Interviewer: The target is actin-depolymerizing factor 1 from the grass family, Poaceae: MSNSASGMAVCDECKLKFLELKAKRSFRFIVFKINEKVQQVVVDRLGQPGESYDDFTACLPADECRYAVFDFDFVTDENCQKSKIFFISWAPDTSRVRSKMLYASSKDRFKRELDGIQVELQATDPSEMSMDIVKSRAL

The starting design is a 92-residue minibinder: SSYEREVEKSFEFFKERNPEAAREMRKLYYLARYLYLEKGRDVDDEEVQEDVLDVFRMLLKEYFGEGYSDEVEKELEKFNKYLILLMQELRQ

Co-folded model of the target and the binder:
Amino acid sequence: MSNSASGMAVCDECKLKFLELKAKRSFRFIVFKINEKVQQVVVDRLGQPGESYDDFTACLPADECRYAVFDFDFVTDENCQKSKIFFISWAPDTSRVRSKMLYASSKDRFKRELDGIQVELQATDPSEMSMDIVKSRAL
Amino acid sequence: SSYEREVEKSFEFFKERNPEAAREMRKLYYLARYLYLEKGRDVDDEEVQEDVLDVFRMLLKEYFGEGYSDEVEKELEKFNKYLILLMQELRQ
């Protein structure tokens, strides 16, 4: 969406914490939410480096939408340590129509602020973002 | 159906004035159809109707900016009317 300014504005903290995750690996994941009162995407949760993927998925509310990034580490066939930053759009079936539509319409604007996303996943329940799916998409 | 044709006329109206808005509105339209028809959201629920209309309005205001006129608002209301009628027709 090269010319779009549509969707919720992005709170500066989102950009700063994402840069910190990318540059310093200070967080394993970041969960973001739309705060309609201020019409911005804001940070909801910061995942510490020692937290697991299961800890991450447990942070996602069963009935509310979220965006998230997750820093996935792996080792290549050549024994090189690498990482890929995943962007996750969480839109559970039980969330409100308004929420689903707001997150869908704000996604491209938000992603533009997060330079370095390598893989994007859309999930309506945890089975759509299982570790098997994540591993297959990292390769 | 005649309702679907009216919806398409509204997309042509928006496309003539702001092609990017029309493209994004169409994506959101397909999502709304999916939520109504496949996920069972009640098209007769006034709160749901207002939520859907509000998101379309927000999208159009963002793309049109200062160009968001009474003419655009009127067309959005027509679009919403026929979207509701179309969803009511198709749920059967």

Where do the two meet?

Designer: Mainly along a target helix carrying V97, R98, K100, M101 and L102, the loop before it with D93, S95 and R96, and the N-terminal loop around S6. The structures here are computed rather than measured, so every effect on binding is a prediction.

The binder uses its second and third helices. Its L28, L31, V52, V55 and F56 surround target M101, while L35 lies against V97 and K100, and M58 against L102. Around that nonpolar center, binder K39 pairs with target D93, E47 and D51 with R96, and D54 with R98.

Interviewer: The first mutant combines E24L, D54N and M58F. How does it fare?

Designer: It is predicted to be severely damaging, and no reliable bound arrangement emerges. Binder E24 has no steady contact to lose, but D54N removes the charge that pairs with target R98, and M58F puts a rigid ring where a flexible chain meets L102. Either could be responsible, though the swaps can't be separated. The starting design remains the parent sequence, the best so far.

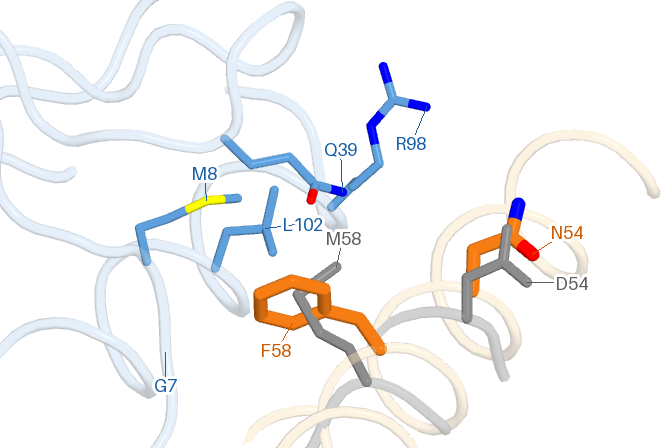
M58F and D54N near target R98 and L102, with old side chains gray, new ones orange and target residues blue. These views use one predicted model apiece and draw its polar contacts as dashes; the text counts only contacts that most of the models share.

Interviewer: What about L35R, V43I and L59V?

Designer: That set is predicted to be advantageous and becomes the parent sequence. The arginine gives up leucine's packing on target V97 and K100 and only grazes T124. Binder V59 brushes S105, and loop position 43 makes no steady contact either way. Elsewhere, binder K27 gains a salt bridge to D108 and Y36 settles against K100 and M101, while L31 leaves M101 and R41 loses its hydrogen bond to S95. The gain may come from this rearrangement, but no single swap can claim it.

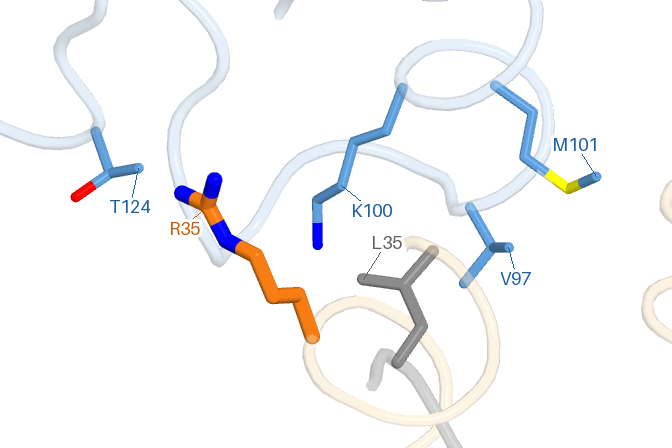
L35R with target V97, K100, M101 and T124.

Interviewer: And E62N alone?

Designer: The prediction is advantageous, so it is carried forward. In the binder's third helix, glutamate rests on target S6, whereas asparagine lightly touches N3, S4, A5 and G7. A short, neutral amide may suit this uncharged stretch with its accessible backbone, although such faint contacts explain little.

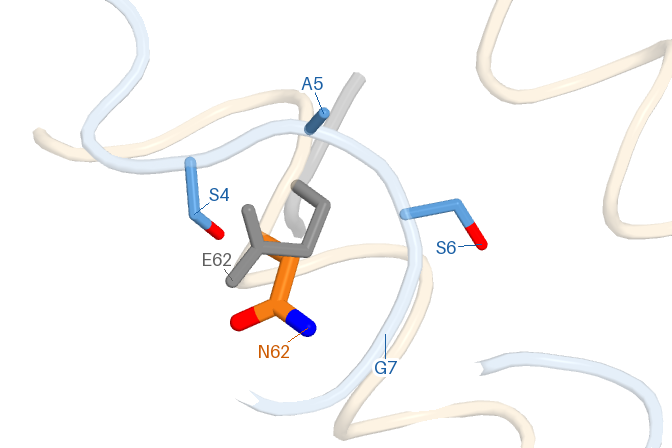
E62N beside target S4, A5, S6 and G7.

Interviewer: What does V48I do?

Designer: It is predicted to be highly damaging and is dropped. Neither residue steadily touches the target from this spot in the third helix. Binder Y36 comes off K100 and M101, and L37 off V97; L31 returns to M101, and R35 moves against V97, close to the similarly charged K100. Perhaps the extra methyl group shifts the neighboring helix in this particular sequence, but any effect is indirect.

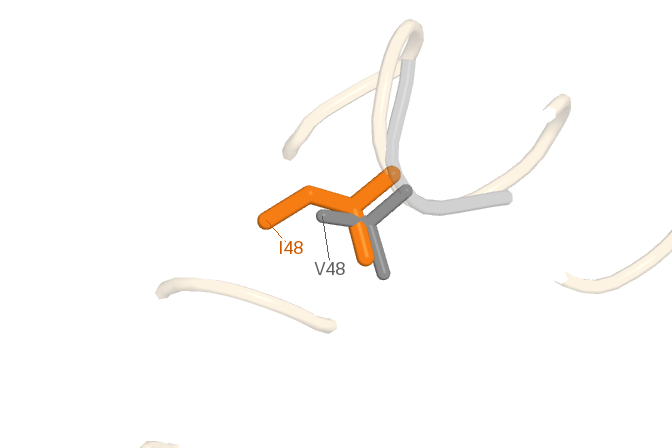
V48I, with no target residue close enough to be drawn.

Interviewer: How about L31A, E47I and E66R together?

Designer: Heavily damaging, the prediction says, with no credible placement of the binder. E47I removes a salt bridge to target R96. L31A shrinks a second-helix side chain that only skims A104 here but may support the surrounding packing. Binder E66, in a loop, has no lasting contact. The cause is unresolved, and the parent sequence stays.

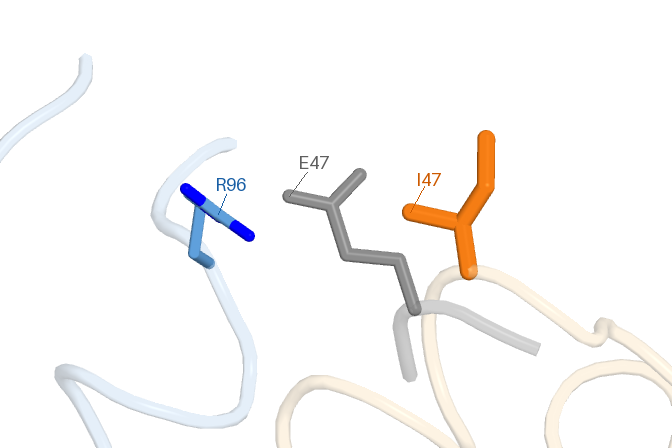
E47I next to target R96.

Interviewer: Next come F14I, A32L, R35L and D70E.

Designer: These are predicted to be advantageous, and all four enter the parent sequence. Binder A32 hardly reaches target M101, but leucine packs against it. R35, by now without a steady partner, reverts to a leucine lying on V97 and K100. Binder L31 regains M101, and K39 and R41 engage D93, while Y36 and L37 lose their contacts. Positions 14 and 70, in the first and fourth helices, make no steady contact. Better burial of the target's nonpolar patch is a plausible reason, though no swap is isolated.

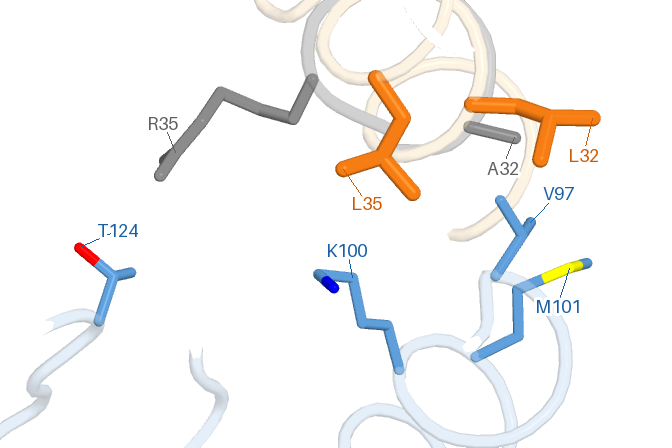
R35L and A32L with target V97, K100, M101 and T124.

Interviewer: What happens with D51N?

Designer: It is predicted to be tolerated, with no real change, so the parent sequence keeps aspartate. Binder D51 forms salt bridges with target R96 and R98. Asparagine loses them, but still packs on R98 and hydrogen-bonds to it. A polar group of the same size seems to be enough here.

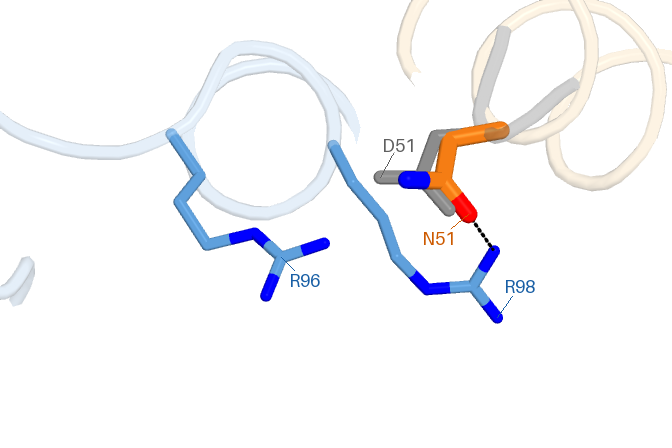
D51N with target R96 and R98.

Interviewer: And R41V?

Designer: That swap is predicted to be damaging and is not kept. From the loop between the binder's contact helices, R41 hydrogen-bonds to the backbone of target D93 and S95 and packs on V97, despite sitting near positive K100. Valine keeps only the packing. Binder L32 also loses M101, and L35 and V48 lose V97, so a long polar side chain may help seat this end of the interface.

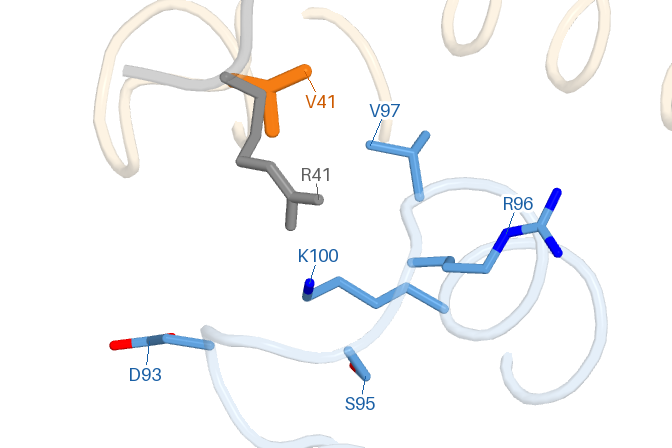
R41V with target D93, S95, R96, V97 and K100.

Interviewer: What if V48I comes with D45S and E50A?

Designer: This mutant is predicted to be tolerated, about level with the parent sequence, which stays. Binder position 48 now packs on target V97 as either valine or isoleucine, and positions 45 and 50 have no steady contacts. Both the background and the accompanying swaps differ from before, so the cost of isoleucine appears to depend on context.

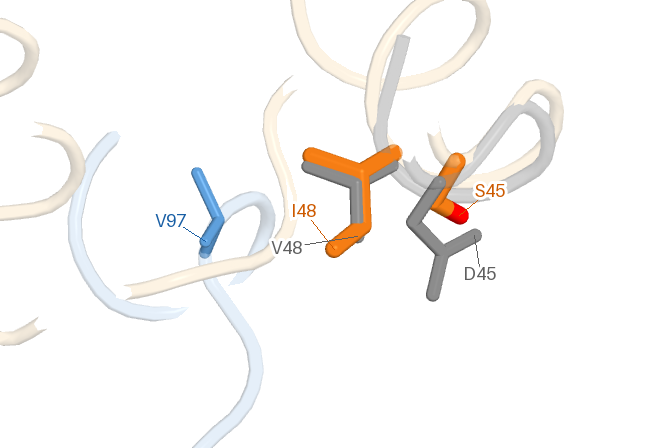
V48I and D45S with target V97.

Interviewer: Take K27R, L32Q, D51Q and V59W.

Designer: The predicted effect is strongly damaging, and none is adopted. Binder W59 reaches target G7, M8 and S105, where valine only skims A5 and S6. R27 trades a faint touch on D108 for others equally faint. Q51 exchanges its salt bridges for packing and backbone hydrogen bonds, and Q32 sets a polar amide against M101. Binder D54 also loses its bridge to R98. New contacts evidently needn't help; the lost charge pairs or the polar group beside M101 may outweigh them.

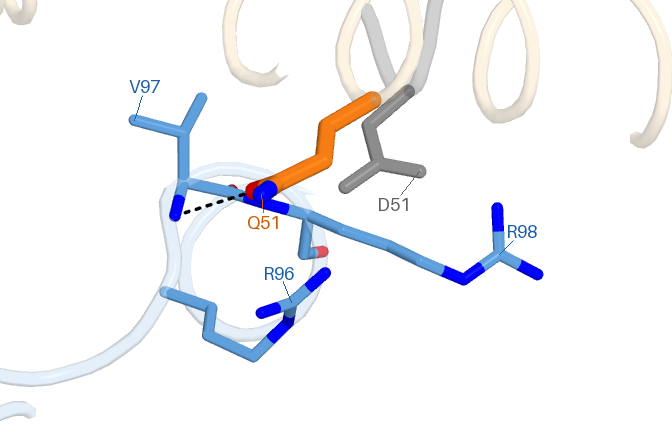
D51Q with target R96, V97 and R98.

Interviewer: What about L32S by itself?

Designer: It is predicted to be very damaging, so leucine stays. Leucine packs on target M101, while serine scarcely reaches it. As a lone swap, this is good evidence that binder position 32 matters, probably because a small polar residue leaves the methionine poorly covered.

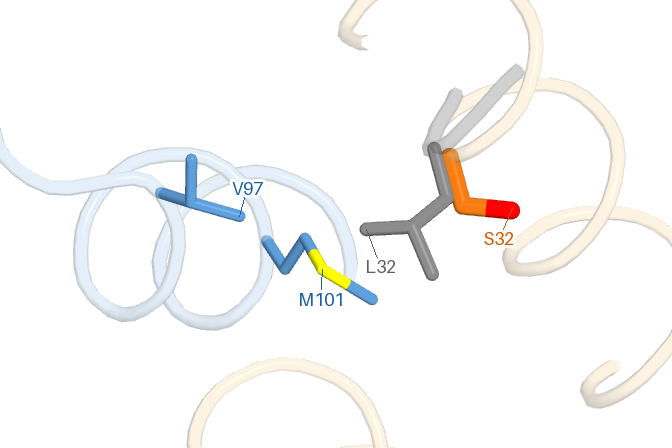
L32S with target V97 and M101.

Interviewer: And E24K, L32H, D51N and M58T?

Designer: Together they are predicted to be severely damaging, leave no dependable model of the complex, and are discarded. In the parent sequence, E24 rests on target A5, L32 on M101 and M58 on L102. Since D51N is tolerated alone, suspicion falls more on the others, especially the polar replacements at 32 and 58.

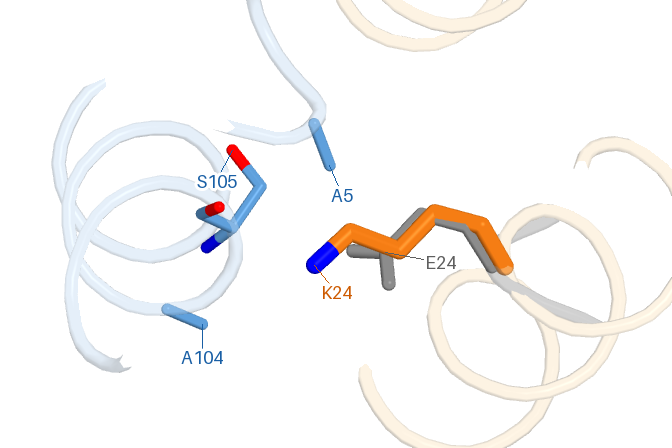
E24K, with the mutant overlaid on the parent sequence's pose, near target A5, A104 and S105.

Interviewer: How do E24R, R41Q, E46K and N62E turn out?

Designer: They are predicted to be tolerated, with no net gain, so the parent sequence holds. Binder R24 leaves target A5 for a salt bridge with D108. Q41 keeps V97 but lacks arginine's backbone hydrogen bonds, and position 46 stays out of contact. N62, which by now hydrogen-bonds to the backbone of S4 and A5, gives way to a glutamate that bonds to the G7 backbone and pairs with R109. Gains and losses may cancel.

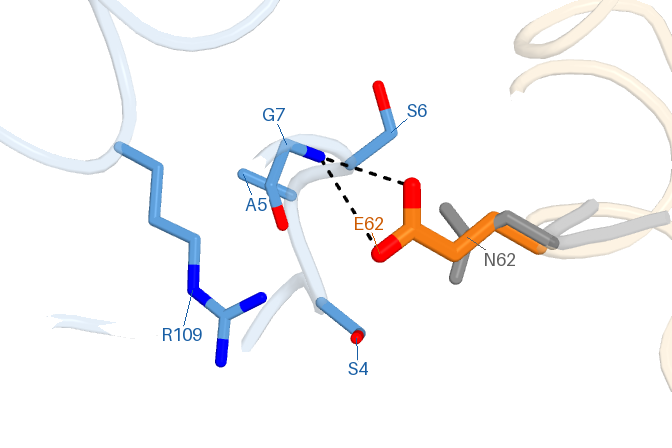
N62E with target S4, A5, S6, G7 and R109.

Interviewer: What of E24I, L35V and D54Y?

Designer: Tolerated is the prediction here too, with little change, and they aren't carried forward. Binder I24 packs on target S105 instead of A5. The shorter V35 keeps K100 but loses V97, and Y54 replaces the salt bridge to R98 with packing. Binder R23 and K27 pair with D108, perhaps compensating, while N62 loses its backbone bonds. So the charge at 54 is dispensable in at least this setting.

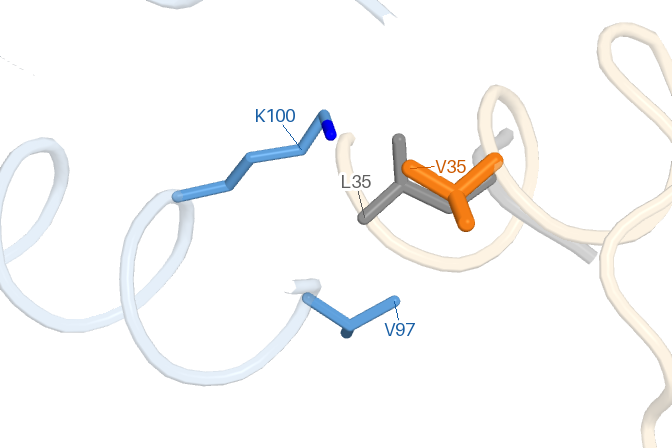
L35V with target V97 and K100.

Interviewer: And V52Y?

Designer: It is predicted to be damaging, and valine is retained. Binder V52 sits against target M101. Tyrosine touches V97 as well, but binder V48 loses V97 and D51 loses its salt bridge to R98. The ring probably crowds a space that valine already fills well.

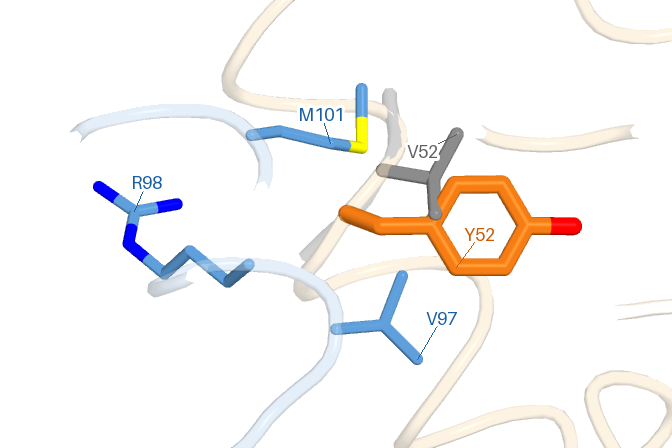
V52Y with target V97, R98 and M101.

Interviewer: What about E24Y, R41N and D54M?

Designer: That combination is predicted to be badly damaging. Binder Y24 keeps target A5, adds S105 and hydrogen-bonds to the A104 backbone. However, N41 keeps only V97, M54 packs on R98 without a salt bridge, and L32 slips off M101. The losses at 41 and 32 echo R41V, though the blame can't be assigned to one swap.

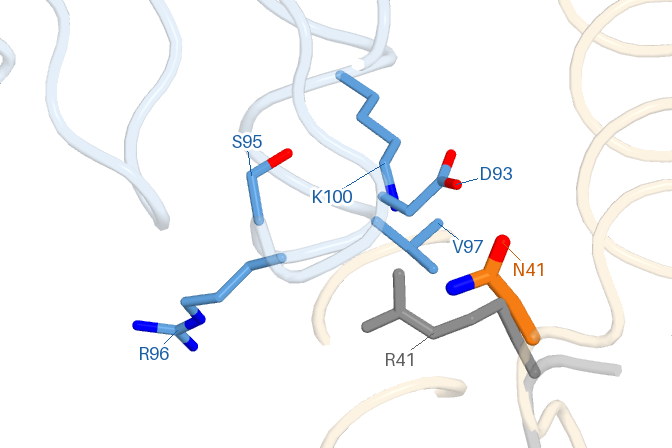
R41N with target D93, S95, R96, V97 and K100.

Interviewer: Which design is best overall?

Designer: The parent sequence carrying F14I, A32L, V43I, L59V, E62N and D70E, with position 35 back at leucine. It is predicted to be far better than the start, and its interface is modeled with confidence: SSYEREVEKSFEFIKERNPEAAREMRKLYYLLRYLYLEKGRDIDDEEVQEDVLDVFRMVLKNYFGEGYSEEVEKELEKFNKYLILLMQELRQ

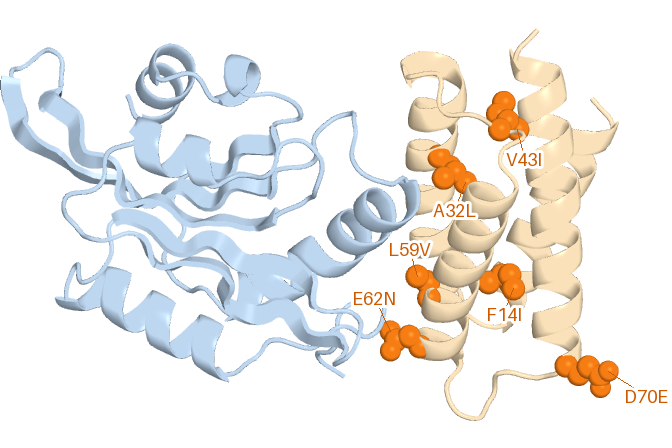
The whole final complex, with the target pale blue, the binder pale orange and side chains that differ from the start as orange spheres.

Interviewer: So what does this target want from a binder?

Designer: The predictions favor a snug nonpolar cradle for target M101, made from binder L28, L31, L32, V52, V55 and F56, with L35 and V48 covering V97, and M58 on L102. Leucine at 32 and compact valine at 52 have the most direct support.

At the rim, they favor arginine at 41 reaching the backbone of target D93 and S95, lysine at 39 pairing with D93, and asparagine at 62 beside the N-terminal loop. Aspartates at 51 and 54 complement the target's arginines, though asparagine serves at 51 and tyrosine passes at 54 alongside other swaps.

They argue against polar residues at 32, a bulky ring at 52, a short side chain at 41, and adding contacts at the edge while loosening the hold on M101.